The target was the type IV secretory pathway VirD4 component from Bacillota.

Target sequence: MKYNPLAYIRSEKDILKLVNALILNTKGEGEKSSKDFWVKAERLYYCALIGYIWYEAPEEERNFITLLDLINASEAREDDEEYQSPVDILFQQLEEKDPDHFAVKQYRKFKMAAGVICSK

Starting nanobody, numbered sequentially along the chain: QVQLVETGGGLVQAGGSLRLSCAASGRIFSINGMAWFRQAPGTEREFVALIPRSGKTKYADSVKGRFVISRDNDKNMAYLQMNSLKSEDTAIYYCGAGQINLALLLKFEEVYKYWGQGTQVTVSS

All structures and binding effects here were predicted by computation, not measured.

The predicted outcome of L104R, in the binder's CDR3, was better engagement of the target. Leucine had only grazed target Y52 and L90, whereas arginine rested against both and formed a salt bridge with target E61. Elsewhere, binder E110 picked up target Y83, and binder K56 lost its salt bridge to target E60. Arginine probably suited this spot because its long stem can lie along nonpolar side chains while its charged tip reaches an acid. This variant became the baseline.

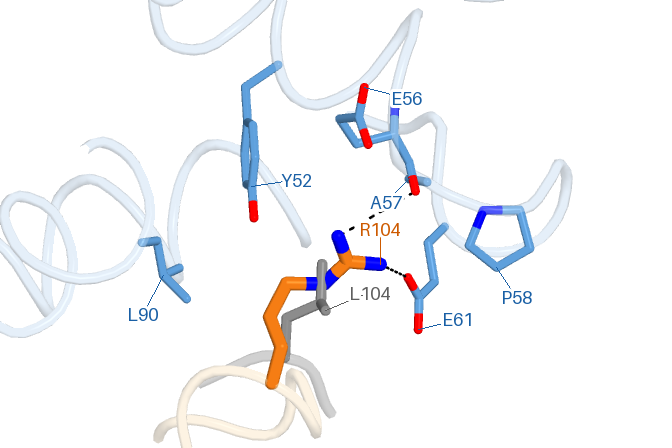
L104R near target Y52, E61 and L90, with the old side chain in gray, the new one in orange and target residues in blue. These views use one predicted model apiece and draw its polar contacts as dashes; only those that persist from model to model count as bonds in the text.

I100H, also in CDR3, was flagged for a predicted loss of affinity. Isoleucine had lain against target D69, N72 and A73. Histidine kept N72 and A73 and hydrogen-bonded to D69, but binder L105 lost target L90 and binder E110 lost target Y83. The new hydrogen bond apparently did not pay for the poorer packing, and I100 stayed.

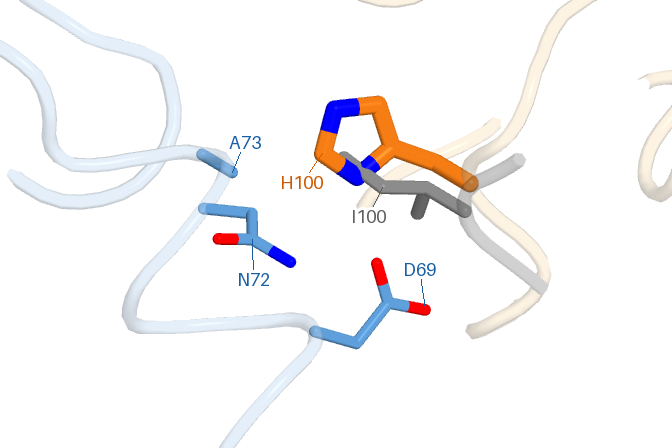
I100H beside target D69, N72 and A73.

L102F in the binder's CDR3 greatly strengthened predicted binding. Phenylalanine kept leucine's contacts with target E61, T66, D69 and L70, along with the backbone hydrogen bond to D69, and extended to Y52 and A57. The backbone of binder A103 gained a hydrogen bond to target E61, while binder R104 gave up its E61 salt bridge and settled against target E56. Binder I100 and E110 lost touch with target N72 and Y83, respectively. The larger, flat ring likely filled space that leucine had left open. L104R/L102F became the baseline.

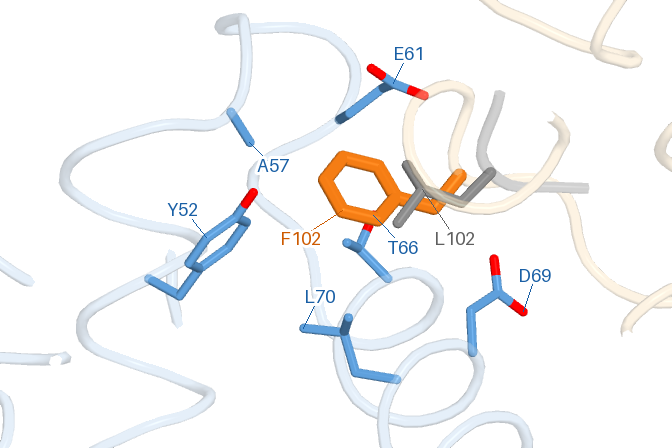
L102F among target Y52, A57, E61, T66, D69 and L70.

With Q99H in CDR3, the modelled grip on the target neither tightened nor loosened appreciably. Glutamine had brushed target D69 and N72, and histidine brushed only D69. Neither side chain seemed engaged enough to matter, so the baseline kept Q99.

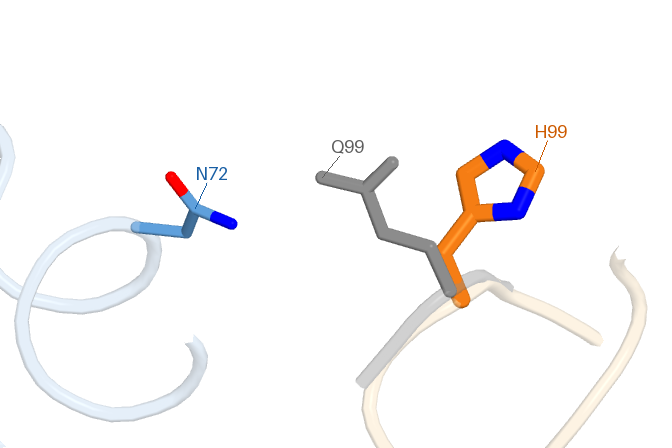
Q99H with target N72.

For F102Y, the computed outcome was a large loss of engagement. Tyrosine touched the same target residues as phenylalanine and kept the backbone hydrogen bond to target D69, but the bond from binder A103 to target E61 disappeared. A hydroxyl is costly to bury without a partner, and this one may also have nudged the neighbouring backbone out of position. F102 was retained.

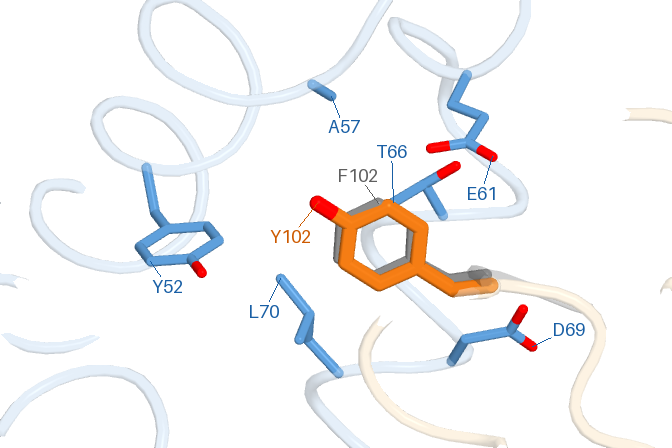
F102Y surrounded by target Y52, A57, E61, T66, D69 and L70.

L105F in CDR3 drew a flag for a steep drop in predicted affinity. Leucine had nestled among target D69, L70, A73, P86 and L90. The variant could not be placed reliably on the target, so its contacts were unknown. One reasonable reading is that leucine already filled this space between helical residues, leaving no room for a rigid ring. The substitution was dropped.

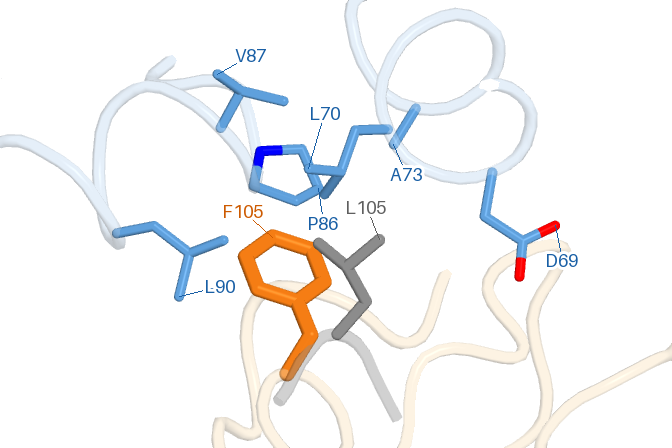
L105F with target D69, L70, A73, P86, V87 and L90.

K56R in the binder's CDR2 left predicted binding about where it was. Lysine made only glancing contact with target E60 in this baseline, and arginine merely skimmed target P58 and E60. Exchanging one positive side chain for another at the rim apparently offered little, and K56 remained.

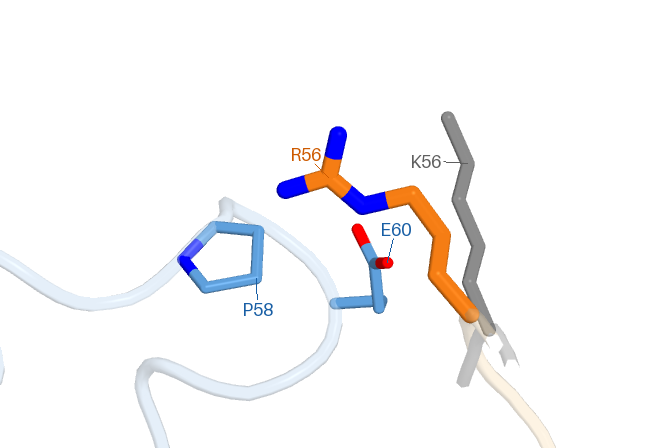
K56R near target P58 and E60.

The modelled grip of the I31L variant loosened sharply. Neither isoleucine nor leucine at this CDR1 position made a lasting contact with the target, so the contacts did not explain the result. An effect on the nanobody's own loop packing was possible, but that was only a guess. The baseline kept I31.

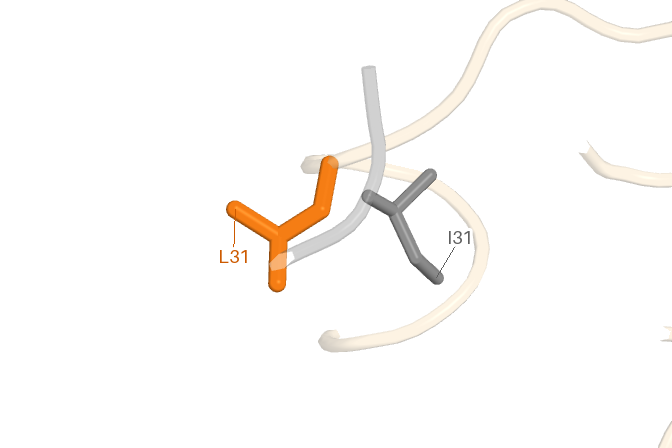
I31L in the binder, with no target residue close enough to be drawn.

The expected outcome of F108D, in CDR3, was a large loss of binding. Phenylalanine had covered target P86, I89 and L90, whereas aspartate found no stable contact. Those target residues form a nonpolar patch, which presumably gave a short, charged side chain nothing in return for shedding its water. F108 stayed.

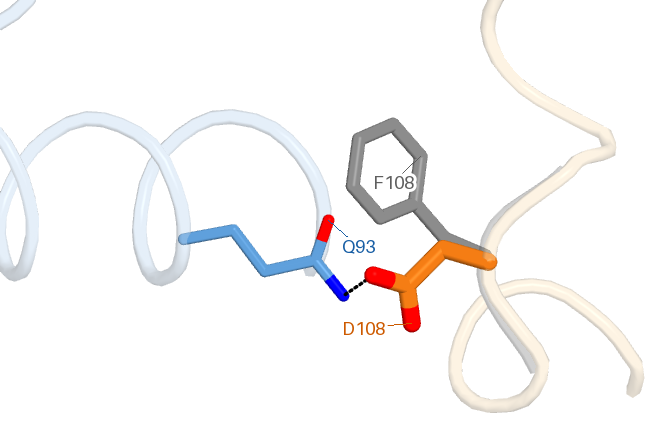
F108D near target Q93, with the old binder laid onto the new pose.

F102W was flagged for lower predicted affinity. Tryptophan held on to most of phenylalanine's partners and the backbone bond to target D69, and it added a hydrogen bond to target E61, while binder I100 regained target N72. However, the contact with target A57 went, as did the bond from binder A103 to target E61. Tyrosine had cost that same bond, suggesting that rings larger and more polar than phenylalanine disturbed the seating of the loop. The baseline was unchanged.

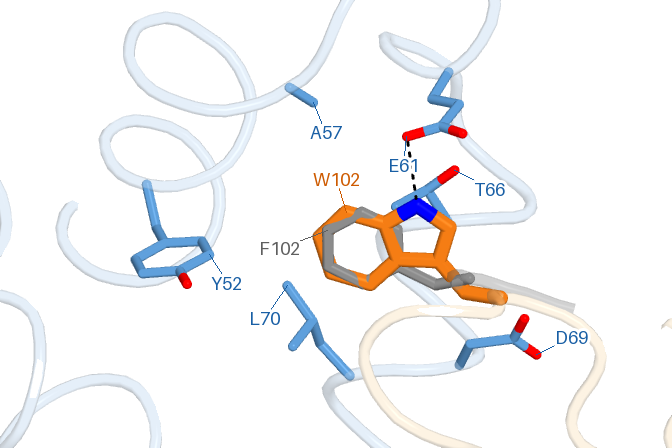
F102W among target Y52, A57, E61, T66, D69 and L70.

I100D in the binder greatly weakened computed binding. Isoleucine had leaned on target D69, but aspartate made no persistent contact. Binder N101 and F102 both lost their backbone hydrogen bonds to D69, and F102 stopped packing against it. In exchange, binder N101 touched target I65 and formed a different hydrogen bond to D69, and binder K56 recovered its salt bridge with target E60. Repulsion between the new aspartate and target D69 plausibly displaced the loop. Taken with histidine, this pointed to a preference for a nonpolar side chain, and I100 was kept.

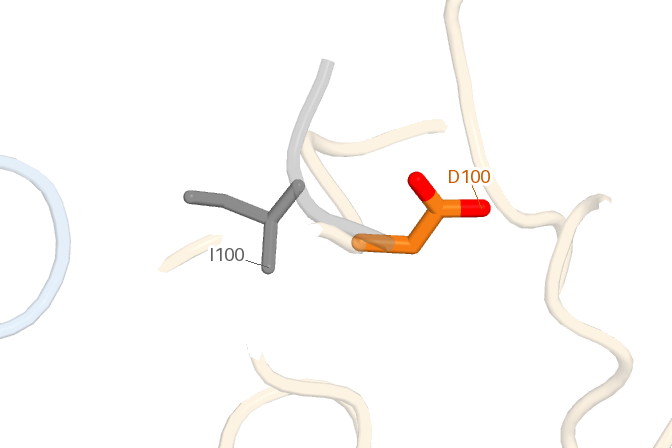
I100D with the old binder laid onto the new pose and no target residue near enough to be drawn.

The predicted grip of the F108W variant was far looser. Where phenylalanine had sat against target P86, I89 and L90, tryptophan gave no trustworthy bound arrangement to inspect. Its fused rings may have been too bulky, since being hydrophobic and aromatic was evidently not sufficient. It was not carried forward.

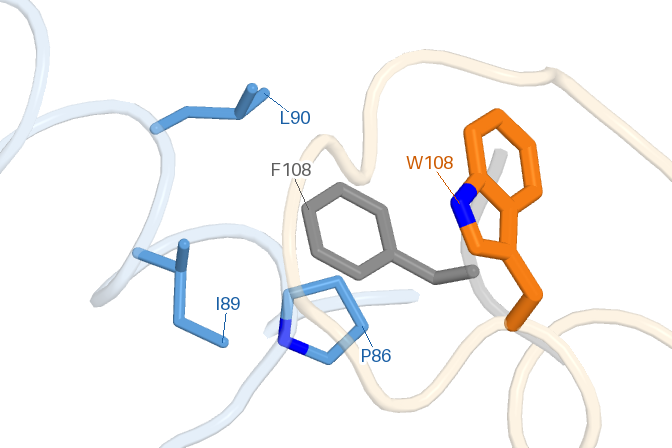
F108W laid onto the earlier design's pose, beside target P86, I89 and L90.

For R104K, the predicted outcome was much poorer engagement. In the baseline, arginine lay against target Y52, E56 and L90, hydrogen-bonded to Y52 and the E56 backbone, and formed a salt bridge with E56. The lysine variant's position on the target was too uncertain to read. Lysine preserves the charge, so the likely missing ingredient was arginine's flat guanidinium group, which can donate hydrogen bonds in several directions at once. R104 stayed.

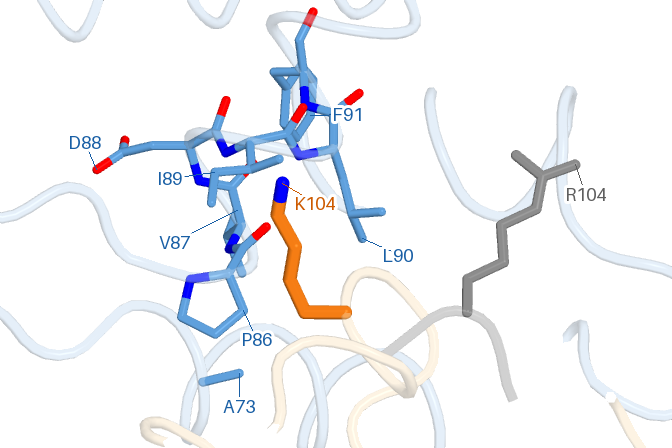
R104K laid onto the earlier design's pose, with target residues including A73, P86, I89 and L90.

V111Y in CDR3 raised a flag for a large computed affinity loss. Valine had touched target P86. Tyrosine kept that contact, reached target A73 and hydrogen-bonded to its backbone, while binder N101 gained target I65 and binder F108 lost target L90. The bigger side chain may have shifted how the loop sat, although the contacts alone did not account for so large a drop. V111 was retained.

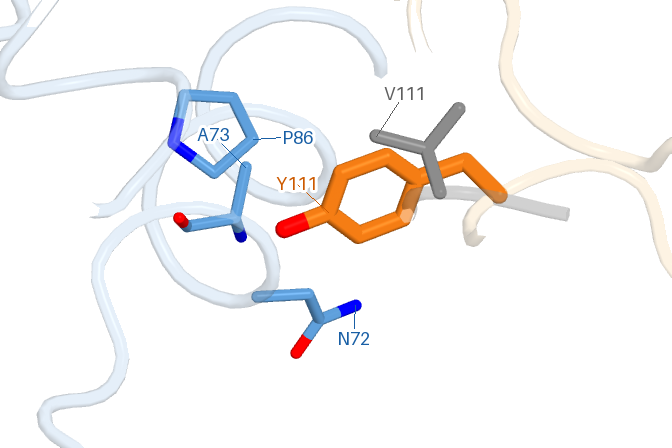
V111Y near target N72, A73 and P86.

F108Y in the binder left expected binding essentially as it was. Tyrosine stayed against target P86 and I89, though it no longer reached L90. Set beside aspartate and tryptophan, this suggested that a single aromatic ring suited the patch and that a hydroxyl was tolerable here. With no clear gain, the baseline kept F108.

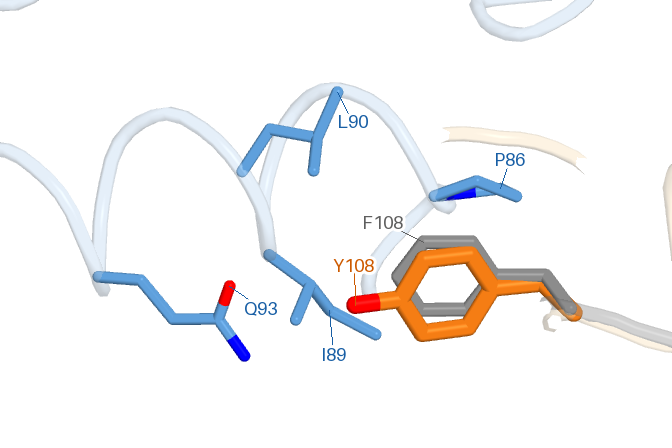
F108Y with target P86, I89, L90 and Q93.

The best design overall was L102F/L104R, which had a confidently modelled interface and was predicted to bind far better than the starting nanobody.

Final sequence: QVQLVETGGGLVQAGGSLRLSCAASGRIFSINGMAWFRQAPGTEREFVALIPRSGKTKYADSVKGRFVISRDNDKNMAYLQMNSLKSEDTAIYYCGAGQINFARLLKFEEVYKYWGQGTQVTVSS

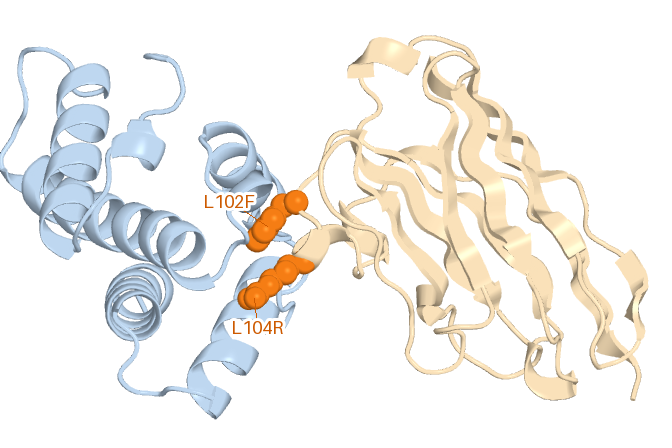
The final complex, with the target in pale blue, the binder in pale orange and the L102F and L104R side chains as orange spheres.

The predictions favored a binder that engaged this acidic, partly nonpolar helical surface through CDR3. At binder position 102 they preferred phenylalanine, which reached from target Y52 and A57 to D69 and L70. At 104 they preferred arginine, which combined packing with polar bonds to target Y52 and E56. Backbone hydrogen bonds from binder N101 and F102 to target D69, and from binder A103 to target E61, appeared to hold the loop in place. Around these, the favored binder side chains were aliphatic at I100, L105 and V111, with phenylalanine or tyrosine at 108 over target P86 and I89.

The changes to avoid in the binder, by the same predictions, were aspartate at 100 or 108, histidine at 100, tyrosine or tryptophan at 102, lysine at 104, and the bulkier aromatics tried at 105, 108 and 111. Binder I31 was best left alone despite having no steady contact, while the substitutions at 56 and 99 made little difference. An added hydrogen bond was a poor guide by itself: I100H, F102W and V111Y each made one, each lost a contact elsewhere in the loop, and each was predicted to bind more weakly.